# A helical minibinder for a YlbF family regulator

The target was a YlbF family regulator from Lachnospiraceae.

Target sequence: MKIDDSIFAVKLYEMEEQYGKLQCRIRACEQGGREKIRSALKRAEDEYKEDTMLLEEKVRSCRSPAVKSLTKAQLDYRKKTAALMDRELSRDVHSEASSPGEDRQEAELLYAEFAMDFATLSVQQALIAALSALDRRKSAETEKSP

Starting binder: NYRRPTVKEYKKIVIKRIKKNIKEAKEEIEEVRNSGDPDSEDSKELIELYERHIAFSEDSIKKLQ

Predicted complex (target, then binder):
Amino acid sequence: MKIDDSIFAVKLYEMEEQYGKLQCRIRACEQGGREKIRSALKRAEDEYKEDTMLLEEKVRSCRSPAVKSLTKAQLDYRKKTAALMDRELSRDVHSEASSPGEDRQEAELLYAEFAMDFATLSVQQALIAALSALDRRKSAETEKSP
Amino acid sequence: NYRRPTVKEYKKIVIKRIKKNIKEAKEEIEEVRNSGDPDSEDSKELIELYERHIAFSEDSIKKLQ
């Protein structure tokens, strides 16, 4: 399979679109009431579920066995860590060391902060992967030219 | 039966998604304008943020074509 510089550009536009959408939805929900937040949350959950299913289909159809295996493992890991986080947040609500409501609220805010940090880390990993692919392509072009 | 799209096909998919997001952003602006206090500073700032996003998204479509 050939790697095309324009495919990376298209994916970057898609990522920028997602960022702008995130900015607008968070700001609208900060100004809105609970009904607005609940509606936006439901929409975001539905969109995430749909895109996860699409990615799972892409993984099943991947022609590279190594990439398929690694990407499937990452999807499975995300499912397991989501379930673990849900269990840990539930235990914070029942802690006798502090108010359960205050503990749960703080835990949810911290989880959101770390989720954004992991999103930043994922962007960095995507950059590393893209640059590694470009480096290999350039190496092949140099061997062909000289 | 997933088949990896060509770059041209993928551009069309992304453009279609951006157009859907623009429509949704315009609907959100209309919702603010129909709210109880559409002229508040908060409402004006939110409309401006959506308008900036729409302009950016329209430019992305232009560059992808």

Every structure and binding effect described here was computed, not measured, and remains a prediction however reasonable it looks.

## The ends of the interface

The first variant put lysine in place of the binder's Glu28 and alanine in place of Glu31, and predicted binding was reduced. Both glutamates had formed salt bridges with the target's Lys36, and Glu28 also with Arg43. Neither replacement held a steady contact, suggesting that this basic patch prefers acidic partners. The starting design remained the incumbent, the best so far.

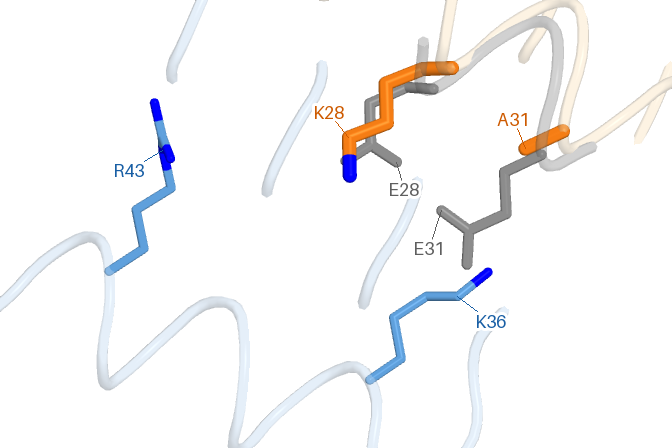
Lysine for Glu28 and alanine for Glu31 near the target's Lys36 and Arg43, with old side chains gray, new ones orange and target residues blue. Throughout, dashed lines are the polar contacts of just the one model drawn; only those that persist from model to model count as bonds in the text.

Tryptophan in place of Tyr10, with leucine in place of Ser57, was strongly disfavored by the calculation. Tyr10 had rested on the target's Ile7, Val10 and Lys11 and hydrogen-bonded to Lys11 and Glu14, while Ser57 had hydrogen-bonded to Glu17. The variant had no reliable pose, so the cause could not be traced.

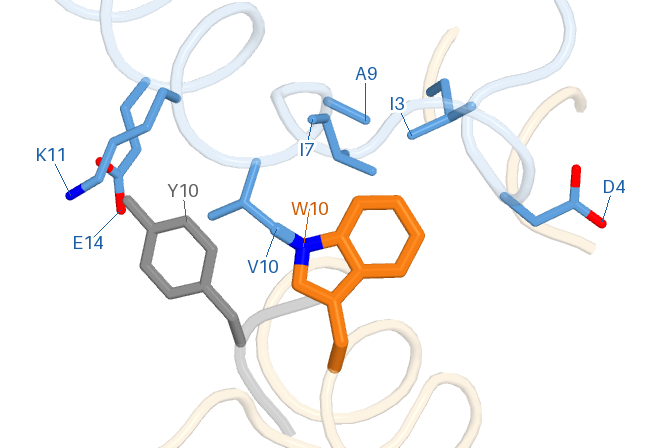
Tryptophan for Tyr10, with the target's Ile7, Val10, Lys11 and Glu14.

With leucine in place of Tyr2 and phenylalanine in place of Lys63, the design was less likely to bind, by the model. Tyr2, in the N-terminal loop, had lain against the target's Glu57 and Lys58, with a backbone hydrogen bond to Glu57. Leucine only grazed the target's Ser61. Phenylalanine kept the contact with the target's Tyr13, making the loop the likelier culprit.

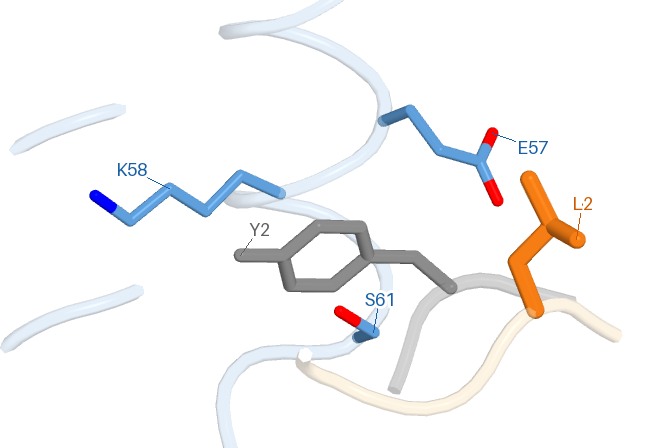
Leucine for Tyr2, with the target's Glu57, Lys58 and Ser61.

Serine in place of Tyr2, asparagine in place of Val7 and glutamine in place of Tyr10 were together computed to be unfavorable. No trustworthy pose emerged. Smaller or more polar side chains may have covered the target's Ile7 and Val10 poorly, but the substitutions could not be judged separately.

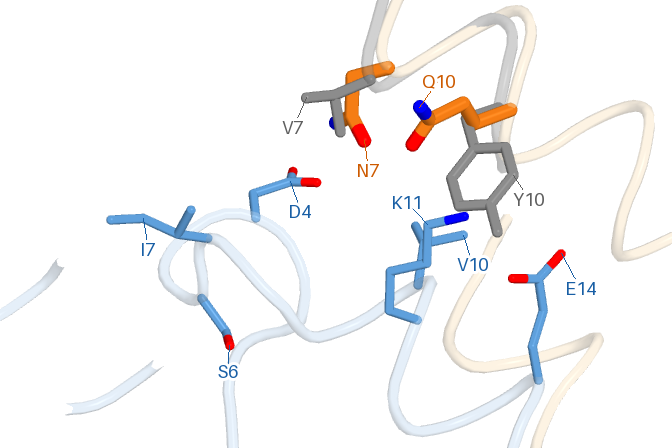
Glutamine for Tyr10 and asparagine for Val7, with the target's Asp4, Ile7, Val10, Lys11 and Glu14.

## The helical faces and the adjoining loop

Asparagine in place of Asp42 and leucine in place of Tyr50, both in the second helix, left predicted binding essentially unchanged. Leucine sat against the target's Cys24 as tyrosine had, while position 42 lost its backbone hydrogen bond to the target's Gln31. Neither that bond nor the ring seemed essential. The incumbent stayed.

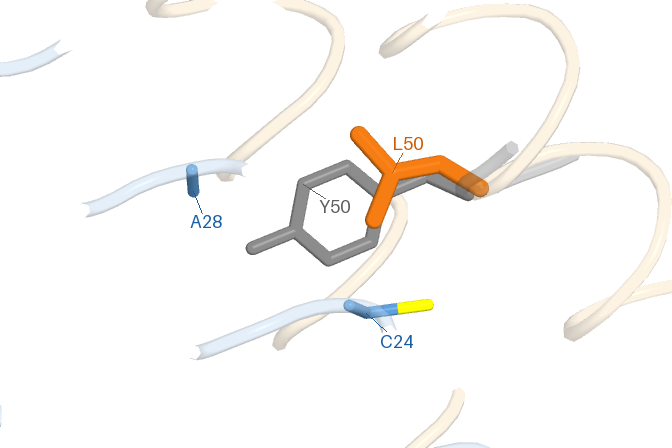
Leucine for Tyr50, with the target's Cys24 and Ala28.

The calculation disfavored isoleucine in place of Tyr2 combined with arginine in place of Glu28. Neither new residue settled against the target, and the binder's Glu31 also lost its salt bridge to the target's Lys36. Arginine probably suited that basic patch poorly, though the missing tyrosine could equally have mattered.

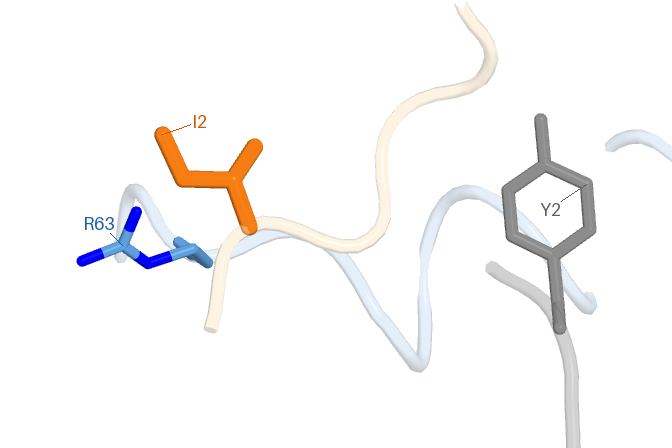
Isoleucine for Tyr2 near the target's Arg63, with the old binder laid onto the new pose.

Asparagine in place of Val14, alone, reduced predicted binding. Valine, in the first helix, had touched the target's Val10 and Glu14, whereas asparagine kept only Glu14. The binder's Tyr10 also lost its contact with Val10 and its hydrogen bond to the target's Lys11. A polar amide apparently disturbed this small hydrophobic cluster.

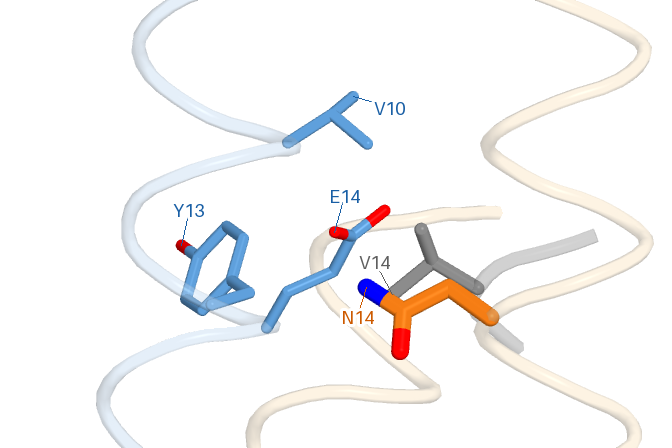
Asparagine for Val14, with the target's Val10, Tyr13 and Glu14.

Aspartate in place of Asn21, asparagine in place of Ser43 and phenylalanine in place of His53 improved predicted binding. Asp21 turned a hydrogen bond with the target's Lys21 into a salt bridge, although it sat near the like-charged Glu17. Asn43 hydrogen-bonded to the target's Gln31, which serine had only brushed. Phe53 gave up histidine's hydrogen bond to Glu17 but lay across the target's Glu17, Gly20, Lys21 and Cys24, where glycine's lack of a side chain plausibly leaves room for a ring. Any of these could have contributed, and all passed into the new incumbent.

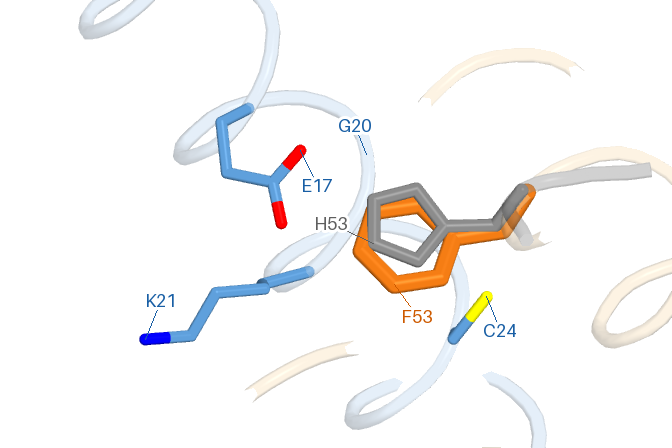
Phenylalanine for His53, with the target's Glu17, Gly20, Lys21 and Cys24.

Next came arginine in place of Phe56 and methionine in place of Ser57, a pair the calculation favored. Arg56 formed a salt bridge with the target's Glu16, where phenylalanine had merely rested. Met57 traded serine's hydrogen bond for packing along the target's Glu16 and Glu17, whose carbon stems may suit a flexible nonpolar chain. The individual shares were unknown, and this variant became the incumbent.

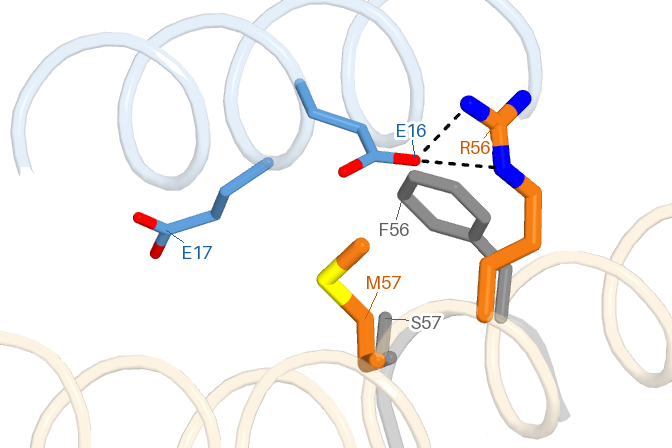
Methionine for Ser57 and arginine for Phe56, with the target's Glu16 and Glu17.

## Around the target's N-terminal stretch

Arginine in place of Tyr10, with phenylalanine in place of Glu45, made the design much less likely to bind, by the model. Of tyrosine's partners, arginine retained only the target's Val10, and the hydrogen bonds to Lys11 and Glu14 disappeared. Phe45 lay against the target's Arg27 but could not replace glutamate's salt bridge with it. Either loss could have counted, and new polar contacts elsewhere evidently did not compensate.

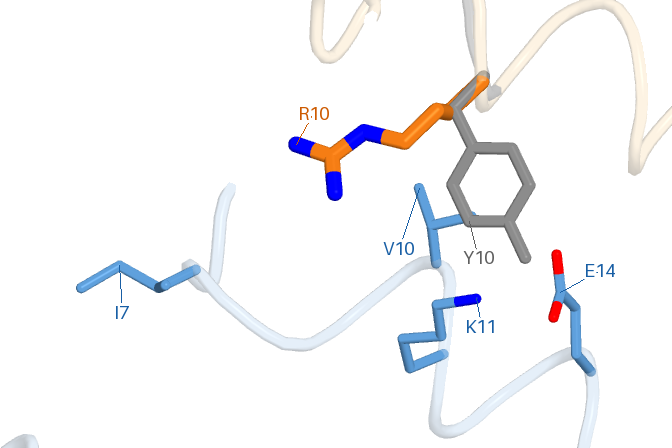
Arginine for Tyr10, with the target's Ile7, Val10, Lys11 and Glu14.

Predicted binding hardly moved with isoleucine in place of Val7 and histidine in place of Lys63. The new residues met the same partners as the old, the target's Ile7 and Tyr13 respectively, so both sites seemed tolerant. Neither substitution was kept.

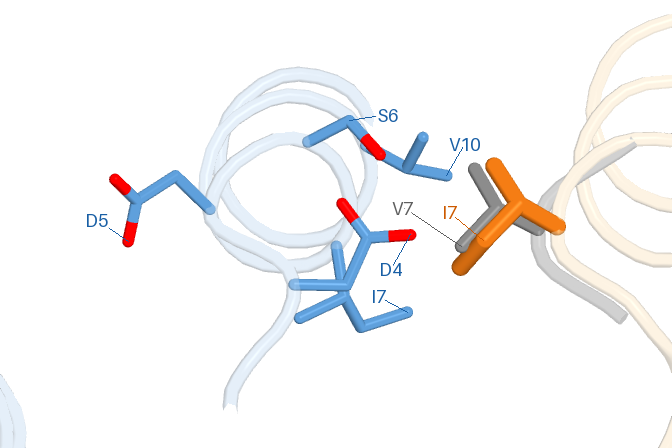
Isoleucine for Val7, with the target's Asp4, Asp5, Ser6, Ile7 and Val10.

Leucine in place of Val7, by itself, was computed to be about neutral. It reached the target's Ile3 and Ser6 as well as Ile7, but the broader contact brought no evident benefit, and valine stayed.

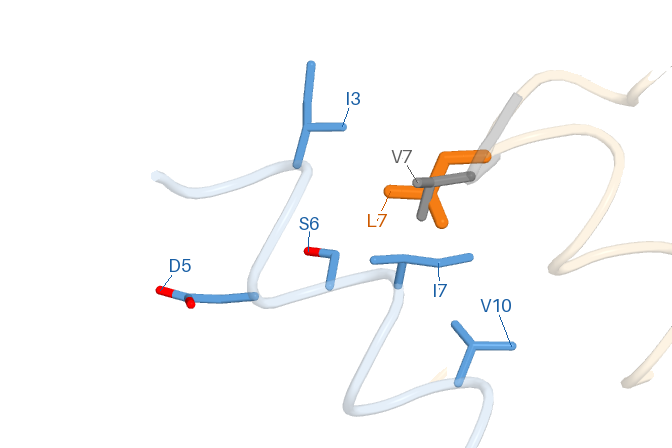
Leucine for Val7, with the target's Ile3, Ser6, Ile7 and Val10.

## Charged side chains across the interface

Glutamate in place of Arg4, in the binder's loop, was computed to be favorable. Arginine had only skimmed the target's Ile7, and glutamate only skimmed its Lys58, so direct contacts did not explain the gain. Longer-range attraction to that lysine was one possibility. Glu4 was carried into the new incumbent.

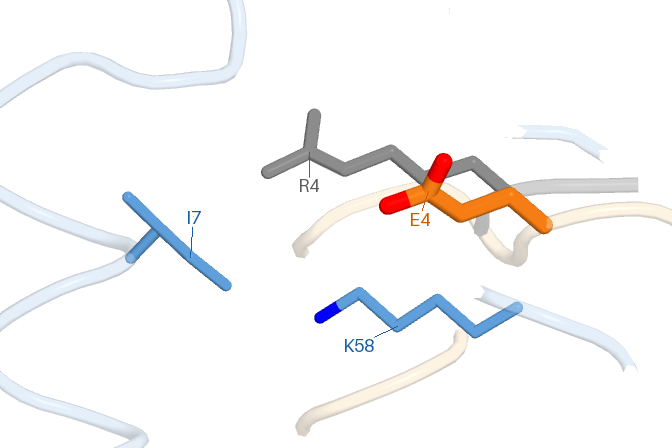
Glutamate for Arg4, with the target's Ile7 and Lys58.

Isoleucine in place of Asn43, tryptophan in place of Arg56 and glutamate in place of Met57 sharply reduced predicted binding. Ile43 lost the hydrogen bond to the target's Gln31. The binder's Glu57 scarcely reached the target's Glu16 and Glu17, perhaps repelled by their charge. Trp56 actually made more contact than Arg56, which in the incumbent only brushed Glu16: it hydrogen-bonded to that residue and leaned on the target's Tyr19. Those additions did not rescue the combination.

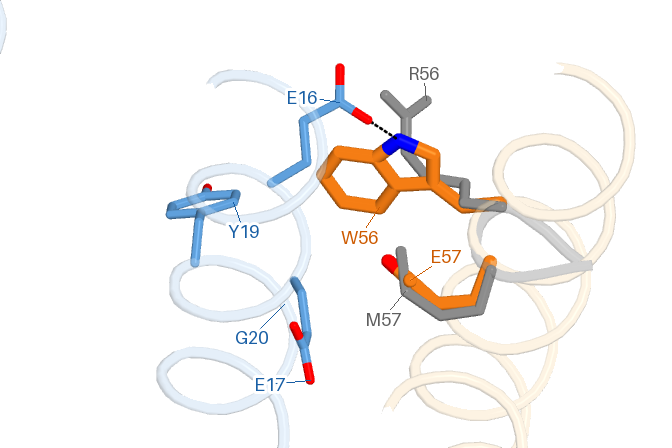
Tryptophan for Arg56 and glutamate for Met57, with the target's Glu16, Glu17, Tyr19 and Gly20.

Valine in place of Glu24 made no appreciable difference to predicted binding. In the incumbent, glutamate was only marginally in touch with the target's Arg25, and valine was equally marginal against Arg43. There seemed little to lose or gain, and Glu24 remained.

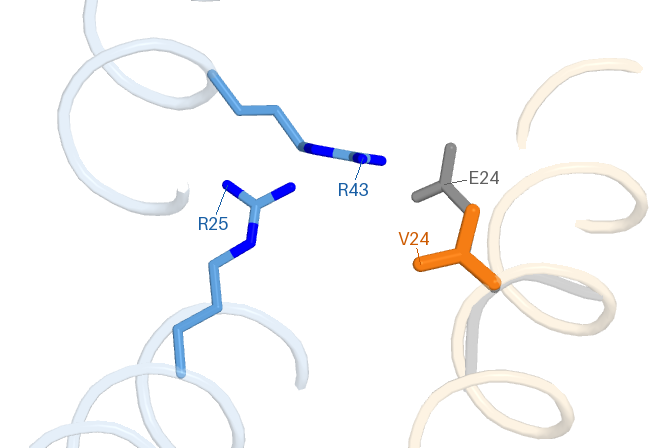
Valine for Glu24, with the target's Arg25 and Arg43.

Lysine in place of Glu4 was disfavored by the calculation. The faint contact with the target's Lys58 vanished, and no steady one replaced it. Glutamate had thus fared better than both arginine and lysine, consistent with a charge preference that the contacts alone could not establish.

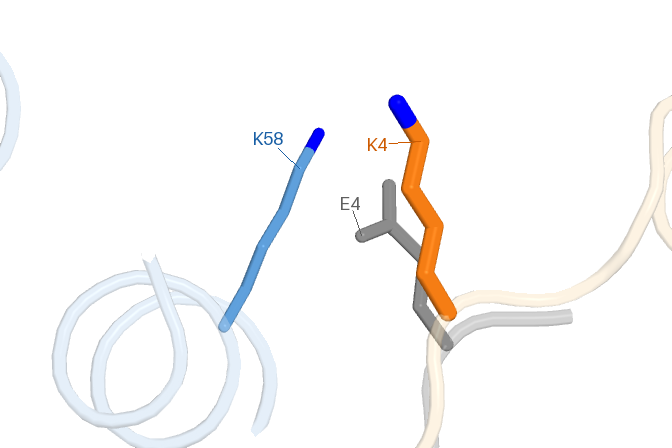
Lysine for Glu4, with the target's Lys58.

## The whole interface

The best design carried Glu4, Asp21, Asn43, Phe53, Arg56 and Met57. Its predicted binding was greatly improved over the start, and its interface was modelled with confidence.

Final binder: NYREPTVKEYKKIVIKRIKKDIKEAKEEIEEVRNSGDPDSEDNKELIELYERFIARMEDSIKKLQ

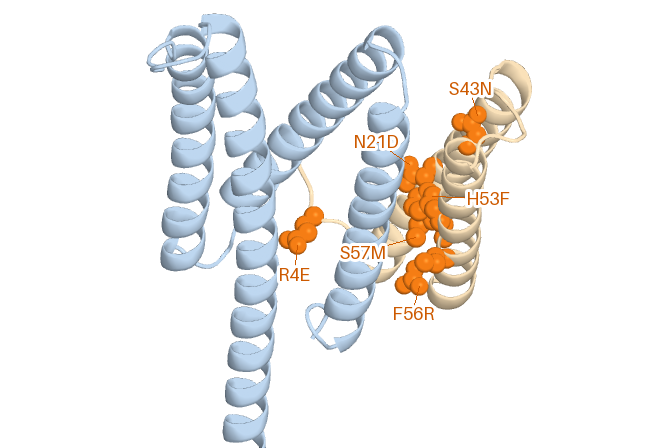
The final complex, with the target pale blue, the binder pale orange and side chains that differ from the start as orange spheres.

The predictions favored nonpolar cover for the target's Ile7 and Val10, with an aliphatic residue at binder position 7, valine over asparagine at 14, and tyrosine at 10 to add hydrogen bonds. Every variant replacing Tyr10 or Tyr2 fared worse, although always alongside other substitutions. On the second helix, the favored combinations placed phenylalanine at 53 over the target's Gly20 and Cys24, methionine at 57 along Glu16 and Glu17, and a hydrogen-bonding amide at 43 beside Gln31. The binder's Leu46, Leu49 and Leu64 also lay on the interface but were never varied.

For charge, the predictions favored acids at binder position 21, facing the target's Lys21, at 28 and 31, facing Lys36, and at 4, near Lys58. Arg56 belonged to a favored pair, but its salt bridge did not persist. Positions 24, 42, 50 and 63 appeared to allow some latitude. The computed results argued against basic residues at 4 and, less cleanly, at 28, against an acid at 57, and against giving up either Tyr2 or Tyr10.